Side-chain edits in a nanobody against a phage replisome organizer protein

The starting design is a 117-residue nanobody (VHH) that sits across helices and loops of its target, the phage replisome organizer protein from Lactococcus lactis. All structures and effects described here come from computational prediction rather than measurement, and real binding may differ. Each chain is numbered sequentially, without an antibody numbering scheme.

Target sequence: MRGDKRREEERREDKKREEETENLFDNYFQIFSEFTKGIKPQPRIDAMHEFAELSPEQRSEAITGAKNYILWYQNSGNDIKFSKNAAVFLKDMIFIDYQEIPEEQSGYDPELGF

Starting design: QVQLQESGGGLVQAGGSLRLSCKASGITSSILVATWYRQAPGKERELVALIYRSGSIDTVDSVKGRFTISRDNVQNTVYLEMNNLKPEDTAVYYCNARRPGTLVGYWGQGTQVTVSS

Backbone model:
């Protein structure tokens, strides 16, 4: 009897976490699909699989990193088709290096400290 | 100030191999992304390969399977190992490095690769 309430509450929490992950993934994936729209498709299933393997903190970092990566990539002058796709971006943990908003010209270099 | 020095170019027969090096100086941390470009006479500069700090790699189709980019973060050096070279690989090869918080990239002077048939 008491075990049934605990199992139902655990099932409800699992479904809520799954829905939150799916919502975050949709936001993440849209960033990439808009970036390459009309140029190359994004591998949604593979990207969702990689996103689900991330910790909750890493999922937030992936969204931030995706936005900053795309800004950085667009300013590189390289063809958009050679950008990382949404699945490889996660699998290779590239987002870790893109937590800061890139600046077009800066006299300040955080690695040099001035 | 970051400075890049390419080396390892030269004259080689078709089918041969070369290893290009790009040594970075003036860096206090790892290069975020390193890229090799090439420019053949009368042509625009083109992307060859790039390597991210994570170790993730992209290589253009024309050299895929023949060229390998790698990096040594201890020596701050990026390599391009070129195998099965063809006359169409003849070009000046340039190294470029970029940092995560800025769009400013650093270029080397280039190294000539000439592949004879």
């Amino acid at each position: 009897m008491r075990g049934d309430k605990r199992r139902e509450e655990e099932r409800r929490e699992d479904k809520k976490r799954e829905e939150e992950t799916e919502n975050l993934f949709d936001n993440y994936f849209q960033i990439f699909s808009e970036f390459t729209k009309g140029i190359k498709p994004q591998p949604r299933i593979d990207a969702m699989h990689e996103f689900a393997e991330l910790s909750p903190e890493q999922r937030s970092e992936a969204i931030t990193g995706a936005k900053n990566y795309i800004l950085w990539y667009q300013n590189s002058g390289n063809d958009i088709k050679f950008s990382k796709n949404a699945a490889v971006f996660l699998k290779d943990m590239i987002f870790i290096d893109y937590q800061e908003i890139p600046e077009e010209q800066s006299g300040y270099d955080p690695e040099l400290g001035f | 100030q970051v400075q890049l020095q390419e080396s390892g170019g030269g004259l080689v027969q078709a089918g041969g191999s070369l290893r290009l090096s790009c040594k970075a100086s003036g860096i206090t941390s790892s290069i975020l992304v390193a890229t090799w470009y090439r420019q053949a006479p009368g042509k625009e500069r083109e992307l060859v390969a790039l390597i991210y700090r994570s170790g993730s790699i992209d290589t253009v189709d024309s050299v895929k399977g023949r060229f390998t980019i790698s990096r040594d973060n201890v020596q701050n050096t990026v390599y391009l190992e070129m195998n099965n070279l063809k006359p169409e690989d003849t070009a000046v090869y340039y190294c470029n490095a970029r940092r995560p918080g800025t769009l400013v990239g650093y270029w080397g002077q280039g190294t000539q690769v000439t592949v004879s048939s």

In the binder's CDR1, L32 rests against target D97 and Y98, and V33 against target W72. CDR2 meets target Y69, K84, D92, I94 and D97, while CDR3 lies over the helix bearing target W72 and the loop from P102 to E104. Framework residues Y37, L47 and V60 cover target N78 and F82. Each trial edits the working design, meaning the best design so far, and is compared with it.

1. The binder carrying D58->R shows a large loss of predicted affinity. In CDR2, D58 forms a salt bridge with target K84, whereas the variant has no reliable pose. Arginine probably both removes that attraction and sets one positive charge against another.

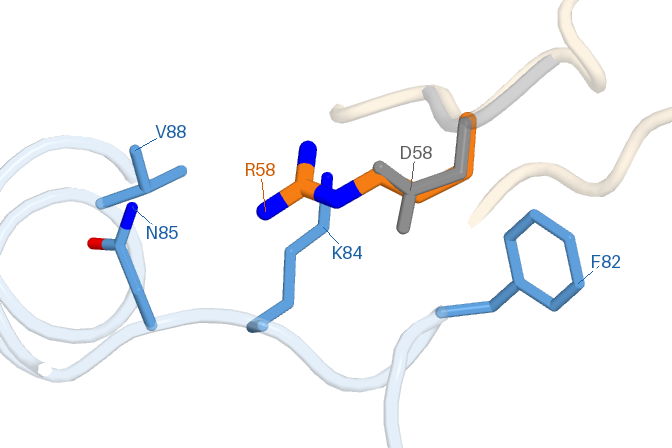
D58->R laid onto the earlier design's pose near target F82, K84 and N85, with the old side chain gray, the new one orange and target residues blue. Only one of the repeated predictions is pictured each time, with dashes for its possible hydrogen bonds; the text goes by what most predictions agree on, which may be fewer bonds.

2. When Y52->Q is modelled, the complex is strongly destabilized. This CDR2 tyrosine hydrogen-bonds to target Y69 and lies against Y69, K84 and I94. Glutamine, which gives no dependable pose, is polar but presumably cannot match the ring's reach and packing.

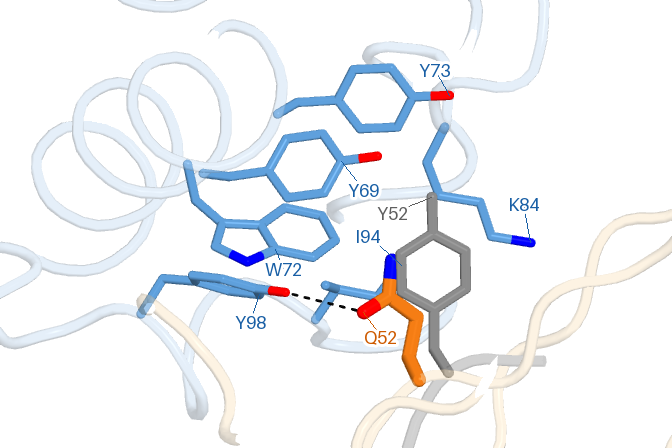
Y52->Q among target Y69, K84 and I94.

3. When S56->D is introduced, predicted binding is greatly weakened. S56, in CDR2, hydrogen-bonds to target K84 and D92 and touches I94. The variant cannot be placed with confidence, perhaps because aspartate is larger and repels target D92.

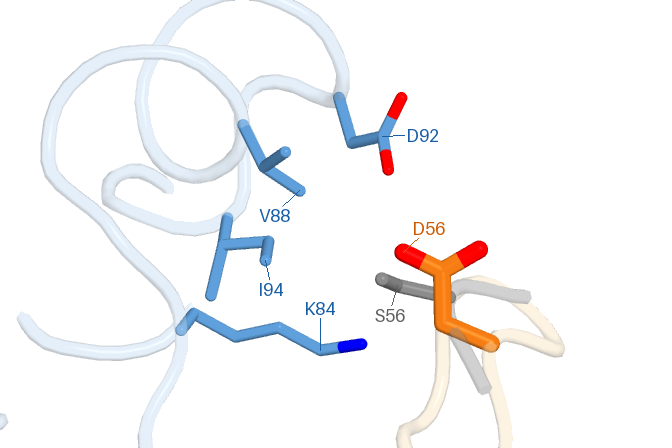
S56->D beside target K84, D92 and I94.

4. The CDR2 edit R53->Y sharply weakens computed binding. Arginine forms a salt bridge with target D97, and with tyrosine the pose becomes uncertain. A neutral ring is probably a poor substitute for that charge pairing.

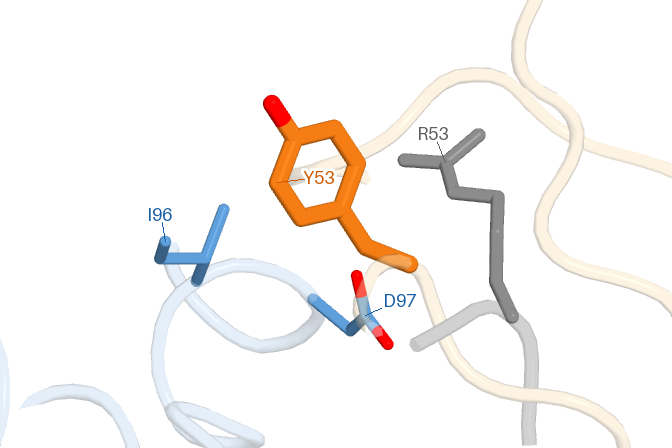
R53->Y with target I96 and D97.

5. The binder bearing S56->V falls far short of the working design in prediction, with no trustworthy pose. Valine lacks the hydroxyl that serine offers target K84 and D92. Since both charged and nonpolar replacements fail, the site appears to need a small hydrogen-bond donor.

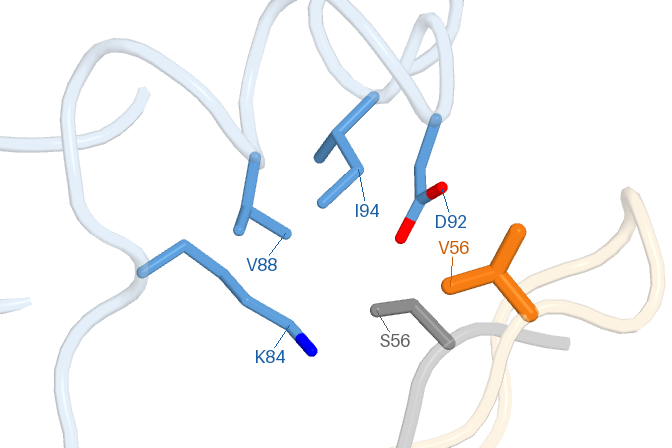
S56->V near target K84, V88, D92 and I94.

6. The binder carrying I57->T shows essentially no change in predicted affinity, and the edit is not kept. Either residue at this CDR2 position hydrogen-bonds to target K84 through its backbone, which may explain the tolerance. Elsewhere, binder L32 leaves target D97 and Y98, while binder R99 gains a backbone hydrogen bond to target W72 and binder P100 meets target Y98.

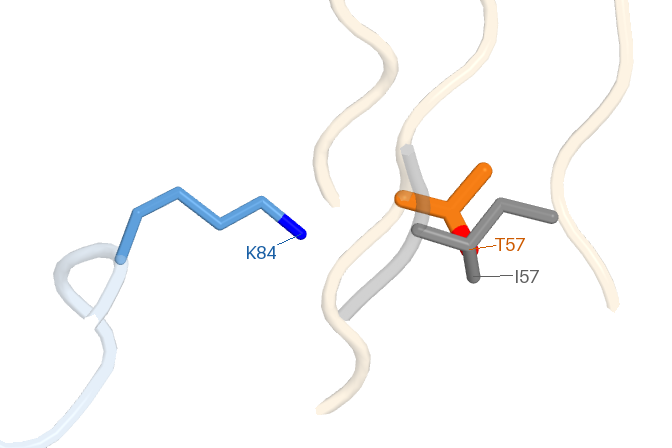
I57->T next to target K84.

7. When D58->W is modelled, the complex is severely destabilized and its arrangement is uncertain. Tryptophan could in principle lie against a lysine, but its bulky ring apparently cannot replace the salt bridge to target K84.

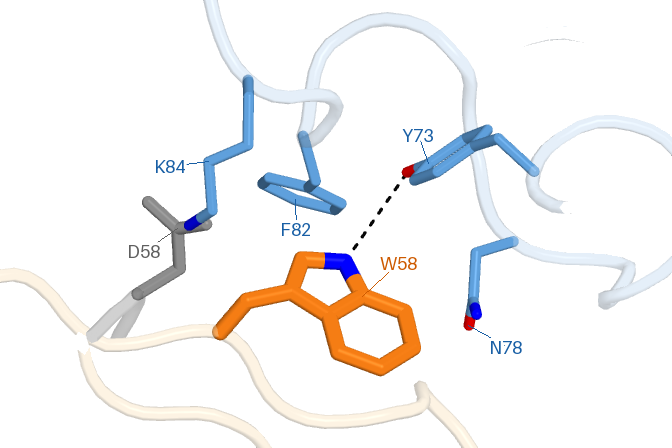
D58->W among target Y73, N78, F82 and K84.

8. When D58->Y is introduced, predicted binding is much weaker, again without a reliable pose. Arginine, tryptophan and tyrosine all remove the negative charge facing target K84, making that loss the simplest shared explanation.

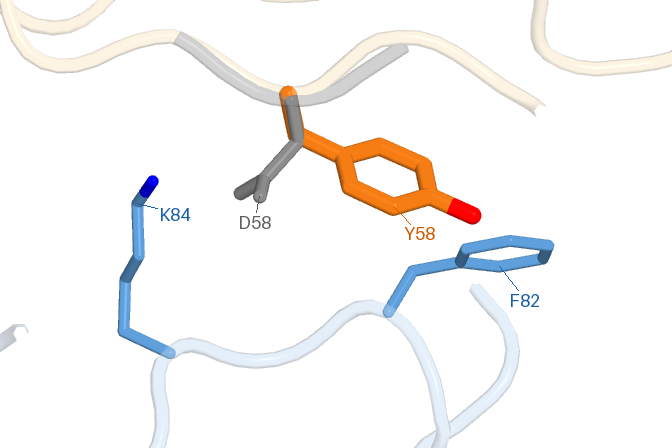
D58->Y laid onto the earlier design's pose, with target F82 and K84.

9. The conservative edit Y52->F greatly weakens modelled binding and leaves the pose unresolved. Phenylalanine retains the ring but lacks the hydroxyl that bonds to target Y69. Together with the glutamine result, this suggests a need for a hydroxyl held in place by a ring.

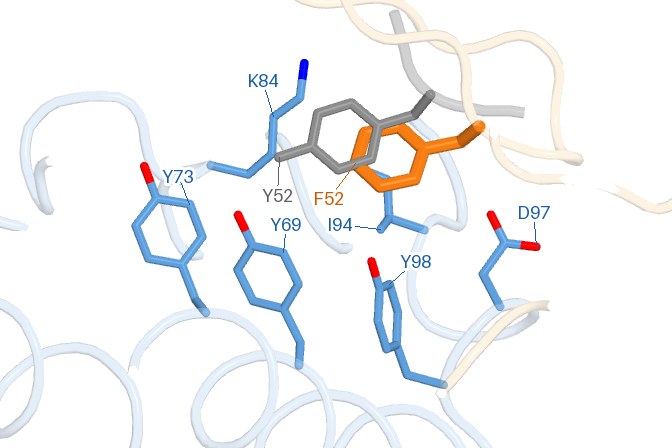
Y52->F with target Y69, Y73, K84 and I94.

10. The binder bearing V33->F is predicted to underperform the working design by a wide margin. The CDR1 valine rests on target W72, while phenylalanine yields no convincing pose. The larger side chain may simply not fit there.

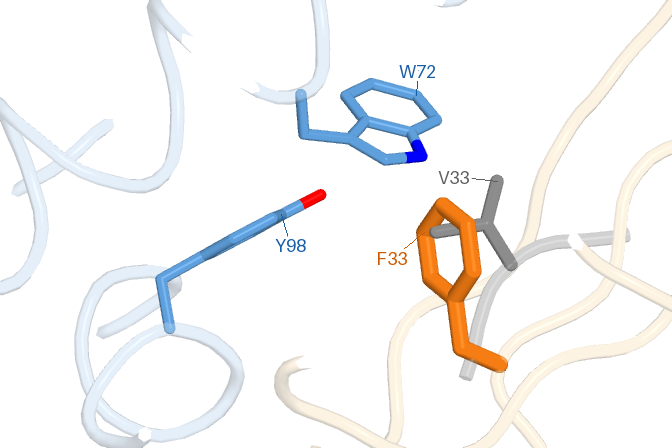
V33->F beside target W72 and Y98.

11. The binder carrying L103->Q shows a large drop in expected affinity. This CDR3 leucine nestles among target W72, N75, P102, E103 and E104, and shares a backbone-to-backbone hydrogen bond with target E103. The variant has no dependable placement, suggesting that a polar amide suits this niche poorly.

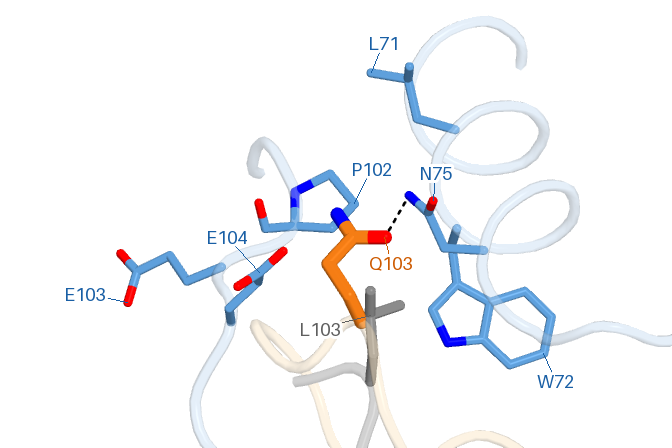
L103->Q among target W72, N75, P102, E103 and E104.

12. When L32->I is modelled, the complex is stabilized, and the edit enters the working design. In CDR1, isoleucine lies against target D97 and Y98 just as leucine does. Its different branching may fit better, but the contacts do not explain the gain.

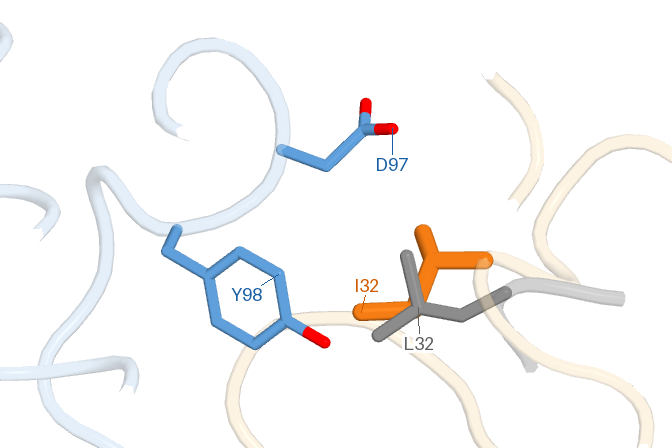
L32->I with target D97 and Y98.

13. When L103->P is introduced, predicted binding is weakened, so leucine stays. Proline keeps contact with target N75 and E104 but loses P102 and E103, including the backbone hydrogen bond. The pose shifts, bringing both the proline and binder I32 against target W72. Proline's constrained backbone, which lacks an amide hydrogen, probably pairs poorly with the target loop.

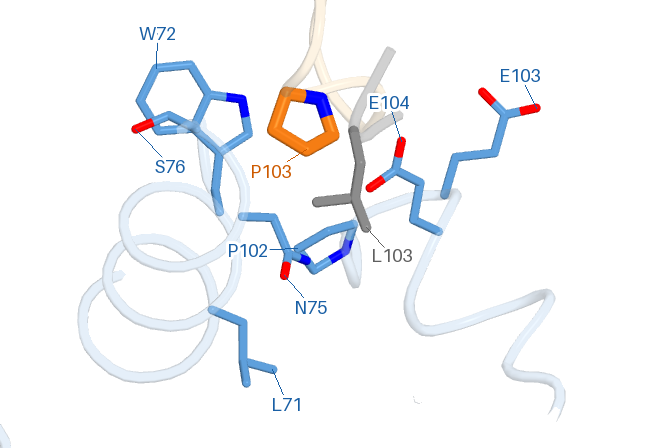
L103->P near target W72, N75, P102, E103 and E104.

14. The CDR3 edit T102->S strengthens computed binding and is carried forward. Threonine only grazes target W72, P102, E103 and Q105, whereas serine makes a backbone hydrogen bond to W72. Binder R98 and R99 also gain hydrogen bonds with that target residue, and binder P100 meets target D97. Meanwhile, binder I32 parts from target D97 and Y98, and binder Y52 from target I94. Removing a methyl group may let CDR3 settle more favorably.

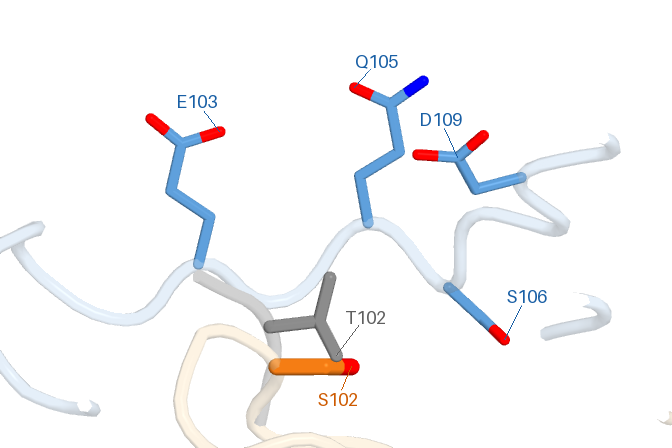
T102->S with target E103, Q105, S106 and D109.

15. The binder bearing P100->R outperforms the working design in prediction and replaces it. The CDR3 proline touches target D97 and Y98 and has a backbone hydrogen bond to W72. Arginine instead forms a salt bridge with target D97 and lies against target E100, so a positive charge probably suits this acidic patch. Binder I32 and Y52 recover the packing lost in the previous trial, while binder R98 and R99 give up their hydrogen bonds to target W72.

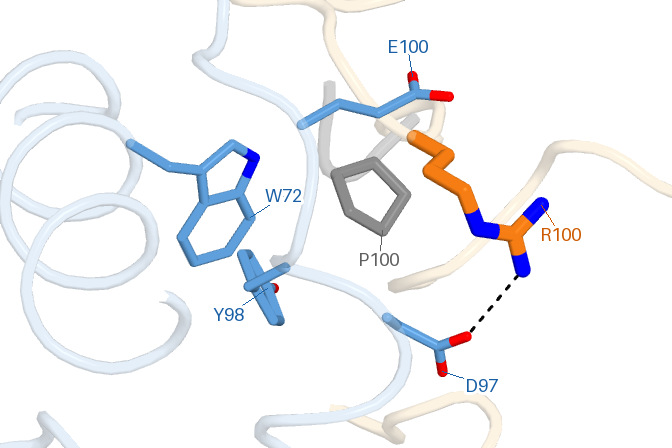
P100->R among target W72, D97, Y98 and E100.

16. The binder carrying L103->E shows a steep loss of predicted affinity, with no credible pose. Leucine sits between target W72 and the loop bearing E103 and E104. Like glutamine, glutamate probably sacrifices hydrophobic packing, and those acidic neighbors may also repel it.

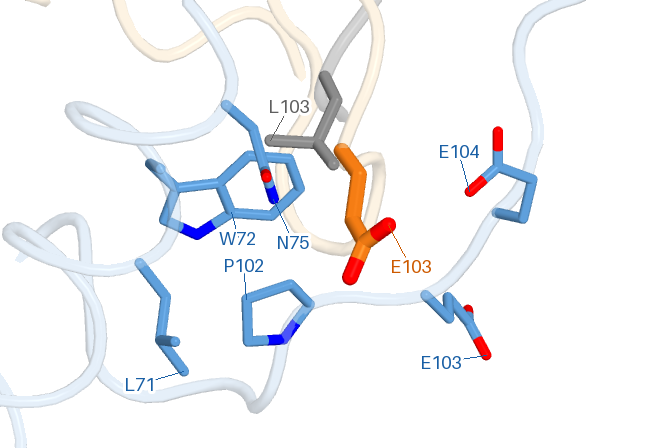
L103->E beside target W72, P102, E103 and E104.

17. When I57->T is modelled in the updated working design, the complex is essentially unaffected, and isoleucine stays. The backbone hydrogen bond to target K84 again persists, consistent with a contact that depends little on the side chain.

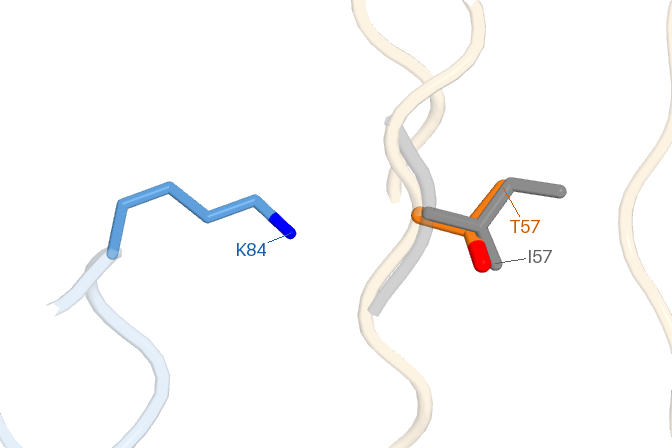
I57->T with target K84.

18. When V104->H is introduced, predicted binding is left about the same, and the edit is not kept. The CDR3 valine rests against target E104, whereas histidine only brushes target Y108. The valine contact therefore seems to contribute little.

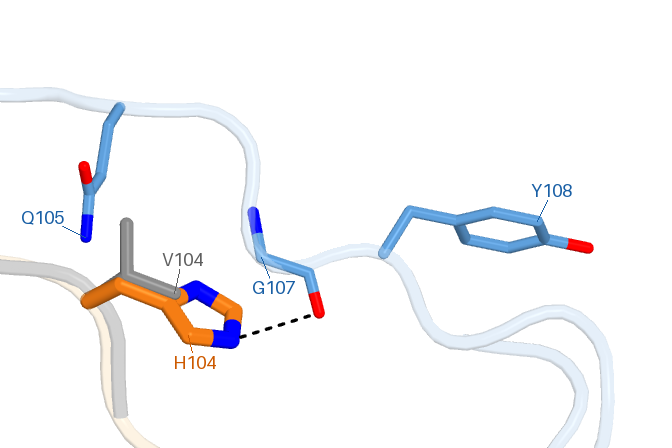
V104->H near target Q105, G107 and Y108, with the old binder laid onto the new pose.

The best design overall carries L32->I + T102->S + P100->R. It is predicted to bind far better than the starting design, and its interface is modelled with confidence.

Final design: QVQLQESGGGLVQAGGSLRLSCKASGITSSIIVATWYRQAPGKERELVALIYRSGSIDTVDSVKGRFTISRDNVQNTVYLEMNNLKPEDTAVYYCNARRRGSLVGYWGQGTQVTVSS

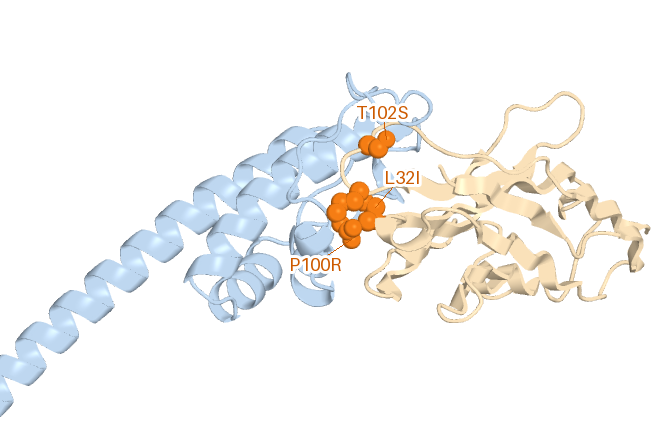
The whole final complex, with the target pale blue, the binder pale orange and side chains that differ from the start as orange spheres.

Against this target, the predictions favor a CDR2 with closely matched polar groups: tyrosine at binder position 52 for target Y69, arginine at 53 for target D97, serine at 56 for target K84 and D92, and aspartate at 58 for target K84. They also favor aliphatic side chains at binder positions 32, 33 and 103, with isoleucine against target D97 and Y98, compact valine against target W72, and leucine between W72 and the neighboring target loop. In CDR3, serine is preferred to threonine at 102, and arginine at 100 complements target D97 and E100. Binder positions 57 and 104 tolerate the replacements tried, without benefit. The predictions disfavor removing the CDR2 charges or the hydroxyls at 52 and 56, placing a bulky ring at 33, and putting a polar residue or proline at 103.